Q: The target is a dinitrogenase iron-molybdenum cofactor biosynthesis domain-containing protein from the TACK group, possibly just one domain of it: MEKRLTRIAVATVRDRGLEDIVSPEFGHSRTFTIIDIENGEVKNVEVLENPARNIAHGRGPIIGKSLADKGVEIVFTSGVGPGASAILEQLGVKIVTTKAGQKVEDVLREYKLVKQV

The starting design is a 90-residue minibinder: SVENMTPEQREALRKELQSFVKDQMKMGKDLRKKYPKESAKKYYDGMEETLKKMEEILKKPLSIEEAKEALEMYIKANKNLLNILIEISK

Structure prediction before any mutation:
């Protein structure tokens, strides 16, 4: 029995949950798809609208704090600028770079977050 | 990396950072006025000081070394904003 819940976020383009795709950008993604994983199984999927959507600058601190406040441990994204990278590092949120356009569910399998067949 | 930036790329960076400084100076002042929390004072002050130094460096085309310095200040300004957000949310 796996013993703890892991919460991750994927920078995504829509509100399609596991069927969504990785955004080409972190700070300007439309959404973040927040996924709870326990024992190699998805336990919850929540789609968060980008909390910095209405500002031109200072997105990294706002997004980073929002994700950290939700208990996100790992962010999967296609790229992240030096400001946002520094913010996530300070918050103890791990960054994993993945390919834009990749399906969320395929990211979960690629990084062995869900049980293999 | 900064070391490989062309003069044209450094000029684009300069313009983007000028926009960042202008926007963040306003944001910092607005946040301080609305949330004048003593525990955030050092981060408000640090953000303002960093943005003023950036503004000065950005007045002229950036050498490679100045582009590196400006990006370090960009990171520092972002870290101050994060700490402000943390303090005012307590």
């Amino acid at each position: 029995m796996e013993k703890r819940l892991t919460r991750i976020a994927v920078a995504t383009v829509r509100d399609r949950g596991l069927e969504d795709i990785v955004s080409p950008e972190f700070g300007h993604s439309r959404t973040f798809t927040i996924i709870d994983i326990e024992n190699g199984e998805v336990k919850n999927v929540e789609v968060l609208e980008n909390p910095a959507r209405n500002i031109a600058h200072g997105r990294g601190p706002i997004i980073g704090k929002s994700l950290a406040d939700k208990g996100v441990e790992i962010v999967f994204t296609s790229g992240v600028g030096p400001g946002a990278s520094a913010i996530l590092e300070q918050l103890g949120v791990k960054i994993v770079t993945t390919k834009a356009g990749q399906k969320v569910e395929d990211v979960l399998r690629e990084y062995k977050l869900v049980k293999q067949v | 990396s900064v070391e490989n930036m062309t003069p044209e790329q450094r000029e684009a960076l300069r313009k983007e950072l000028q926009s960042f400084v202008k926007d963040q100076m306003k944001m910092g002042k607005d946040l301080r006025k609305k949330y004048p929390k003593e525990s955030a004072k050092k981060y408000y002050d640090g953000m303002e000081e960093t943005l003023k130094k950036m503004e000065e460096i950005l007045k002229k085309p950036l050498s490679i070394e100045e582009a590196k310095e400006a990006l370090e200040m960009y990171i520092k300004a972002n870290k101050n904003l994060l700490n402000i957000l943390i303090e005012i949310s307590k």

Where do they meet?

A: The binder's first helix lies against a target loop running from Ile55 to Gly58. Its third helix covers helical parts of the target, including Pro61, Ile62, Lys65, Pro82, Gly83, Ile87, Gln90 and Leu91. All structures and binding outcomes here are computer predictions, not measurements.

Q: The opening round is N83K. The binder's Asn83 hydrogen-bonds to the target's Gln90. What does lysine do?

A: It ranks far worse than the start, and no reliable bound arrangement emerges. A short amide probably suits Gln90 better than a long, charged chain.

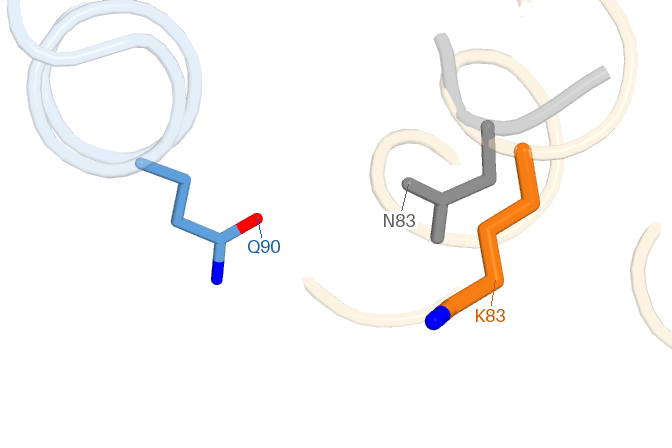
N83K beside the target's Gln90, with the old side chain gray, the new one orange and target residues blue. Only one of the repeated predictions is pictured each time, with dashes for its possible hydrogen bonds; the text counts only contacts that most of the models share.

Q: What about S19A, where the binder's serine hydrogen-bonds to the target's His57?

A: That is a predicted gain, and the variant becomes the incumbent, the best design so far and the base for further replacements. Ala19 only grazes His57. The bond appears dispensable, and alanine may help by stabilizing the helix.

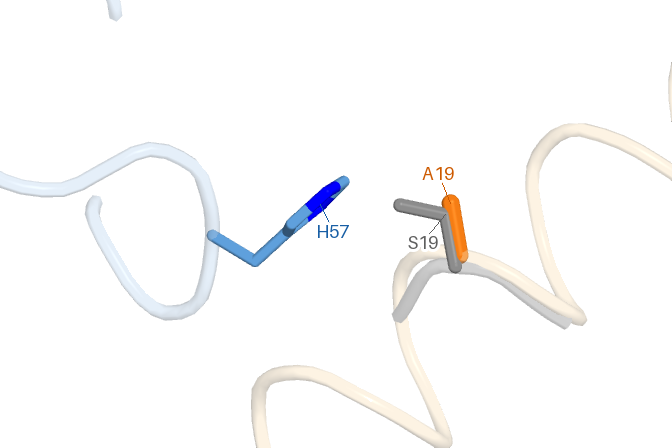
S19A near the target's His57.

Q: Next come P7E and Y74E. The binder's Pro7 has no lasting target contact, while its Tyr74 rests on the target's Gly83.

A: The pair ranks better, and both carry forward. Neither glutamate holds a steady contact, and the binder's Asn78 stops packing on the target's Ile87. The contacts don't explain this gain.

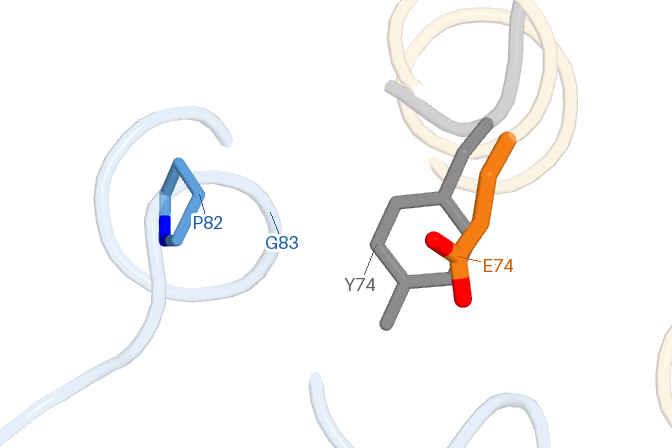
Y74E with the target's Pro82 and Gly83.

Q: And D23N with L85M? The binder's Asp23 lies against the target's His57, and its Leu85 against Pro61, Ile62 and Lys65.

A: A large predicted loss follows, with no dependable pose. Losing the charge beside His57 or the branched leucine shape could each be responsible.

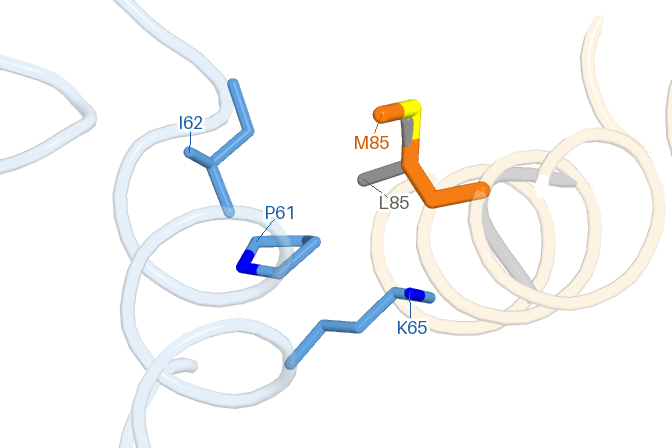
L85M, overlaid on the earlier design's pose, with the target's Pro61, Ile62 and Lys65.

Q: How do A19S and K79I fare? The binder's Ala19 brushes the target's His57, and its Lys79 skims Ala86, Ile87 and Gln90.

A: They make a poorer predicted binder. Ile79 packs against the target's Ala86 and Ile87, and the binder's Asp23 gains a hydrogen bond to His57, though Ser19 hardly reaches that ring. Undoing the helpful alanine may account for some of the loss.

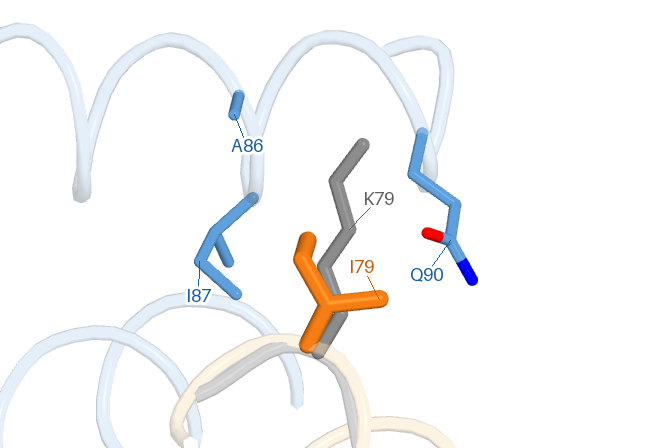
K79I with the target's Ala86, Ile87 and Gln90.

Q: F20N and D23L replace binder residues that both lean on the target's His57. What happens?

A: The design ranks far worse, and its placement becomes uncertain. Histidine can pair with both an aromatic ring and a carboxylate, and removing these together probably leaves it poorly held.

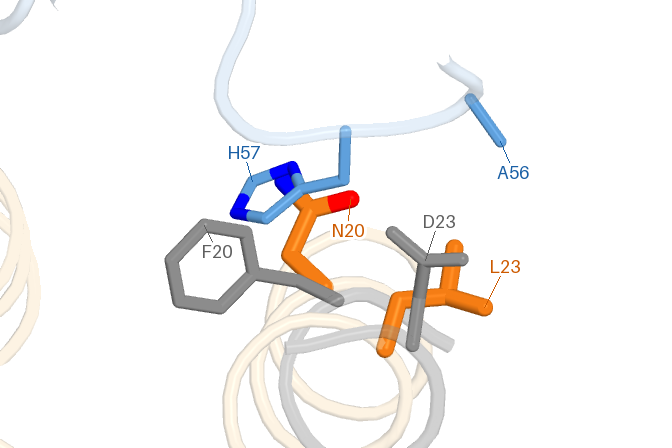
D23L and F20N near the target's Ala56 and His57.

Q: What of E16V with F20I? The binder's Glu16 just reaches the target's His57, which Phe20 packs against.

A: They are predicted to diminish binding sharply, leaving no trustworthy pose. Isoleucine may be a poor substitute for a flat ring, though valine could also contribute; both are beta-branched and less comfortable in helices.

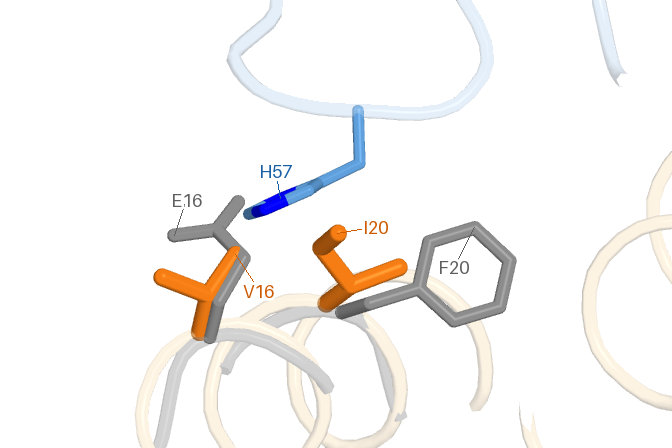
F20I and E16V, overlaid on the earlier design's pose, with the target's His57.

Q: Now take N78D and S89D. The binder's Asn78 sits on the target's Pro61, and its Ser89 hydrogen-bonds to Lys65.

A: This ranks far better and becomes the incumbent. Asp78 packs on the target's Pro61 and Ile87. Asp89 packs against Lys65 and forms a salt bridge with it, despite the target's like-charged Asp69 nearby. The binder's Asp23 also gains a hydrogen bond to His57. The salt bridge is a plausible contributor, but neither replacement is tested alone.

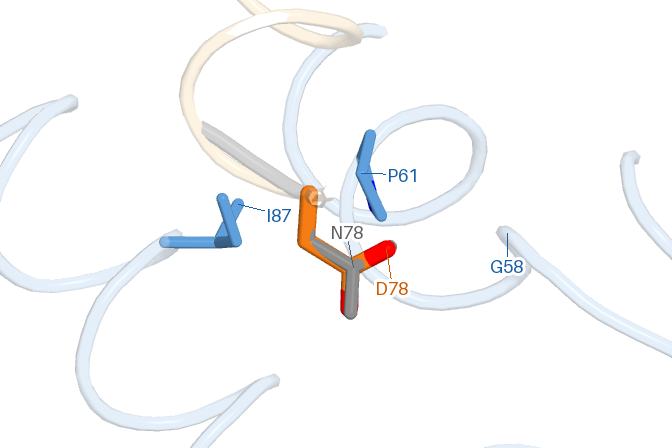
N78D with the target's Gly58, Pro61 and Ile87.

Q: What follows from L81N and L85Y? Both binder leucines touch the target's Pro61, and Leu85 also meets Ile62 and Lys65.

A: The predicted loss is large. The new residues keep those partners, but the first helix suffers: Asp23 loses its hydrogen bond to the target's His57, Gln24 its packing there, and Met27 its contact with Ile55. A changed fit at Pro61 may shift the whole binder.

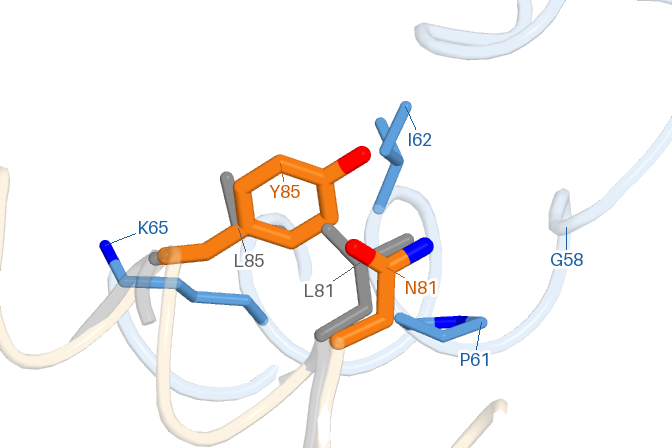
L85Y and L81N with the target's Gly58, Pro61, Ile62 and Lys65.

Q: And L85Y alone, replacing that leucine over the target's Pro61, Ile62 and Lys65?

A: It ranks worse, though less severely. Tyr85 touches the same residues, so its size or shape probably fits less well. The comparison suggests that L81N adds harm, perhaps by putting a polar amide against nonpolar Pro61.

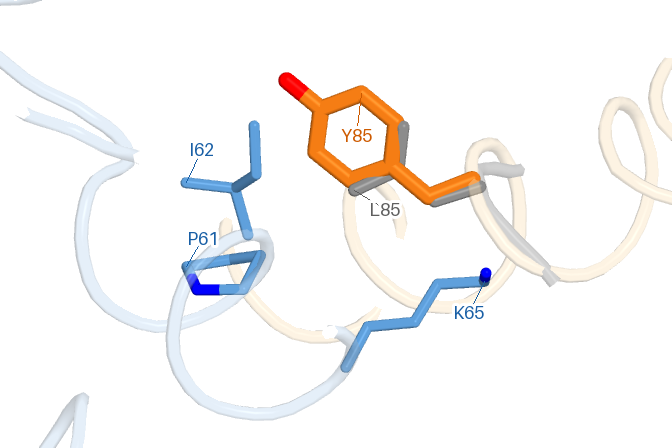
L85Y with the target's Pro61, Ile62 and Lys65.

Q: Consider A19F with Q24F. The binder's Ala19 grazes the target's His57, while Gln24 packs on it and hydrogen-bonds to its backbone.

A: The ranking is essentially unchanged, so the incumbent stays. Both phenylalanines pack on His57, and Phe24 also reaches the target's Gly58. The backbone bond disappears, as does the binder's Met27 contact with Ile55, so gains and losses may cancel.

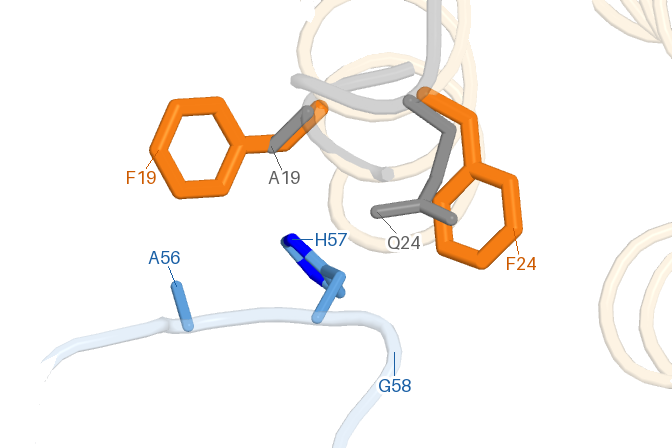
Q24F and A19F with the target's Ala56, His57 and Gly58.

Q: How about M27Y and D89E? The binder's Met27 rests on the target's Ile55, and Asp89 packs and pairs with Lys65.

A: The result is a poorer predicted binder. Tyr27 only skims the target's Ile55 and Ile62. Glu89 keeps the salt bridge and remains near Asp69, but no longer packs on Lys65. Looser packing at either position could explain it.

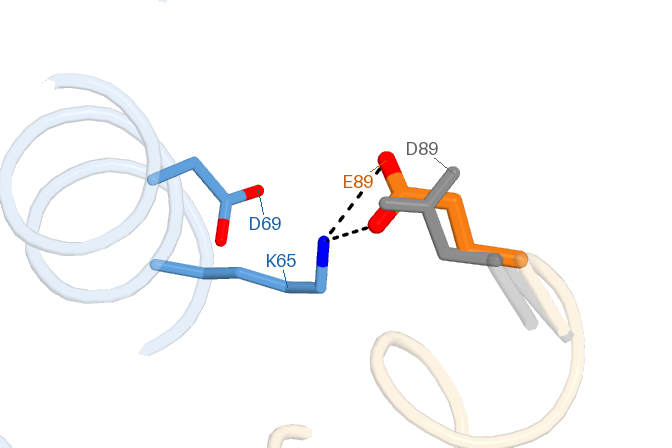
D89E with the target's Lys65 and Asp69.

Q: M27V and L81I replace the binder residues lying on the target's Ile55 and Pro61, respectively. What is the outcome?

A: A predicted loss. Ile81 still packs on Pro61, but Val27 has no steady target contact. Valine is probably too short to reach Ile55, although isoleucine's different branching may matter too.

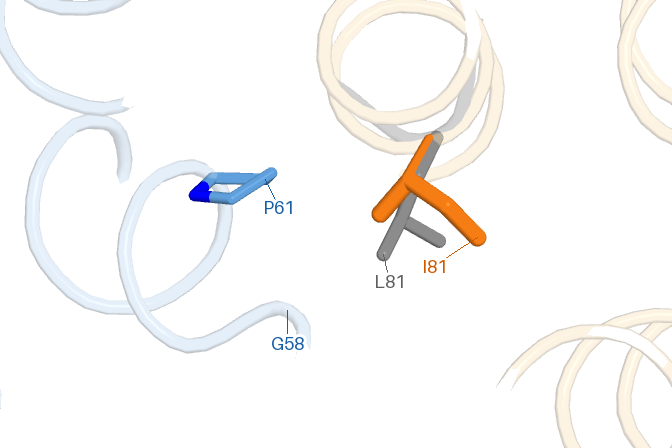
L81I with the target's Gly58 and Pro61.

Q: What about D78Y and L82W? The binder's Asp78 contacts the target's Pro61 and Ile87, and its Leu82 contacts Ile87, Gln90 and Leu91.

A: Together they rank far worse, with no convincing docked arrangement. These large rings probably crowd the space where the third helix sits.

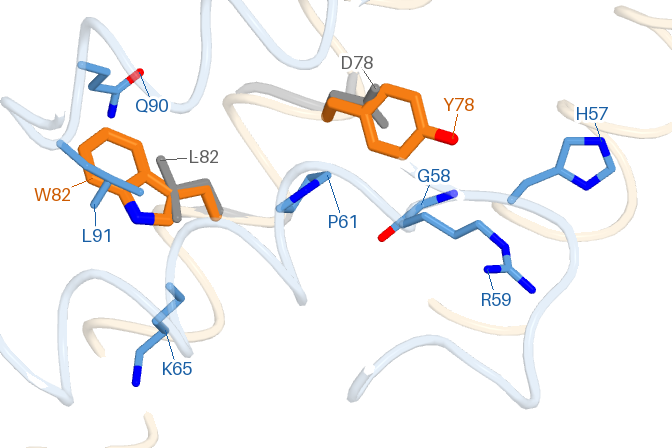
L82W and D78Y, overlaid on the earlier design's pose, with the target's His57, Gly58, Arg59, Pro61, Lys65, Gln90 and Leu91.

Q: And E16K with D89F? In the incumbent, the binder's Glu16 hydrogen-bonds to the target's His57, and Asp89 forms the salt bridge to Lys65.

A: They are predicted to diminish binding greatly. Lys16 and Phe89 make only glancing contact with those partners. Losing both acidic interactions is the likely cause, though their shares cannot be separated.

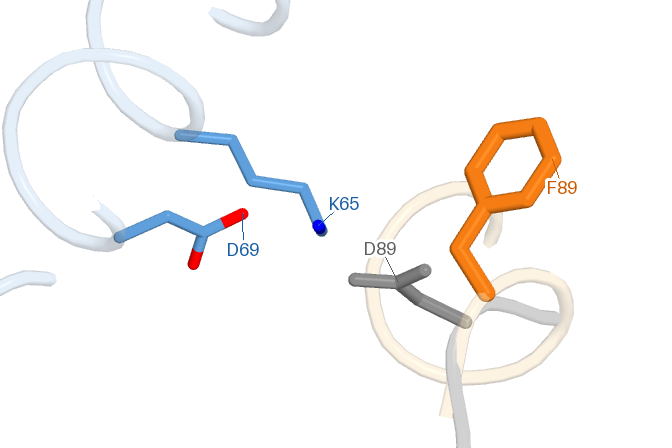
D89F with the target's Lys65 and Asp69.

Q: What does D23A do, given that the binder's Asp23 packs on and hydrogen-bonds to the target's His57?

A: It ranks worse. Ala23 still packs there but cannot make the bond, and the binder's Gln24 loses its bond to the His57 backbone. The carboxylate seems to help hold this loop in position.

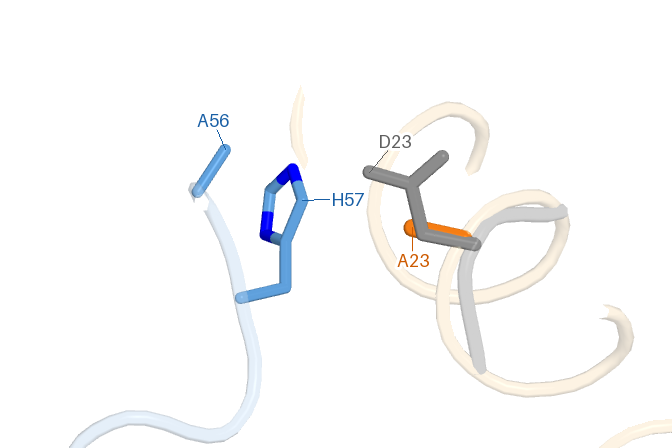
D23A with the target's Ala56 and His57.

Q: And K79N, where the binder's lysine lightly touches the target's Ala86, Ile87 and Gln90?

A: That brings a large predicted loss. Asn79 still brushes Ile87 and Gln90, while the binder's Gln24 loses its backbone bond to His57. These changes hardly explain so steep a drop. Lysine may support the helix better than asparagine or isoleucine.

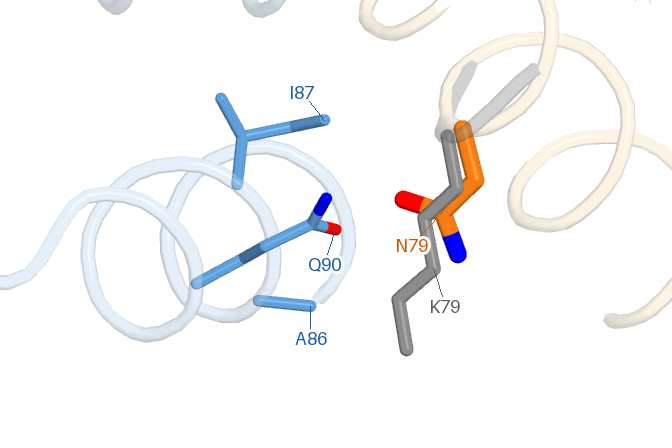
K79N with the target's Ala86, Ile87 and Gln90.

Q: Which design comes out best overall?

A: The incumbent carrying P7E, S19A, Y74E, N78D and S89D ranks far better than the start, with a confidently predicted interface. Its sequence is: SVENMTEEQREALRKELQAFVKDQMKMGKDLRKKYPKESAKKYYDGMEETLKKMEEILKKPLSIEEAKEALEMEIKADKNLLNILIEIDK

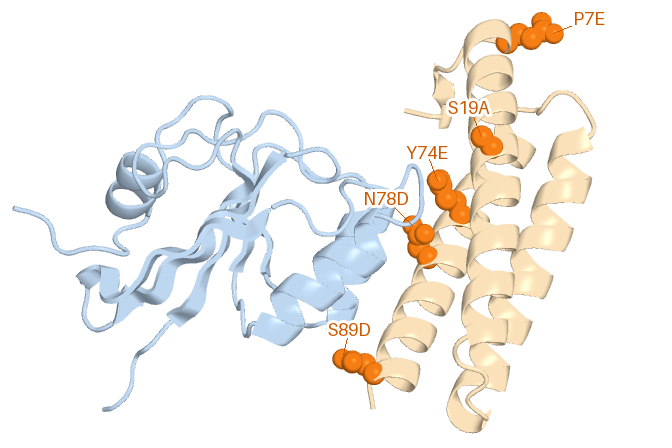
The whole final complex, with the target pale blue, the binder pale orange and side chains that differ from the start as orange spheres.

Q: What does this target want from a binder?

A: The predictions favor surrounding the target's His57 with an aromatic ring at binder position 20 and hydrogen-bonding side chains at 16, 23 and 24, notably aspartate at 23. Alanine suffices at 19, and a long, flexible methionine at 27 reaches the target's Ile55.

On the binder's third helix, they favor leucines at 81, 82 and 85 against the target's Pro61, Ile62, Ile87 and Leu91. Ile75 covers the target's Pro82 and Gly83, and Ile86 rests on its Lys65, though neither isoleucine is varied. The preferred polar residues are aspartate at 78, lysine at 79, asparagine at 83 facing the target's Gln90, and aspartate at 89 pairing with its Lys65.

The predictions discourage bulky rings at 78, 82 and 85, lysine at 83, asparagine at 79, and removing the acids or Phe20 from the interface. The evidence is firmest at 19, 23, 79, 83 and 85, where replacements are tested singly.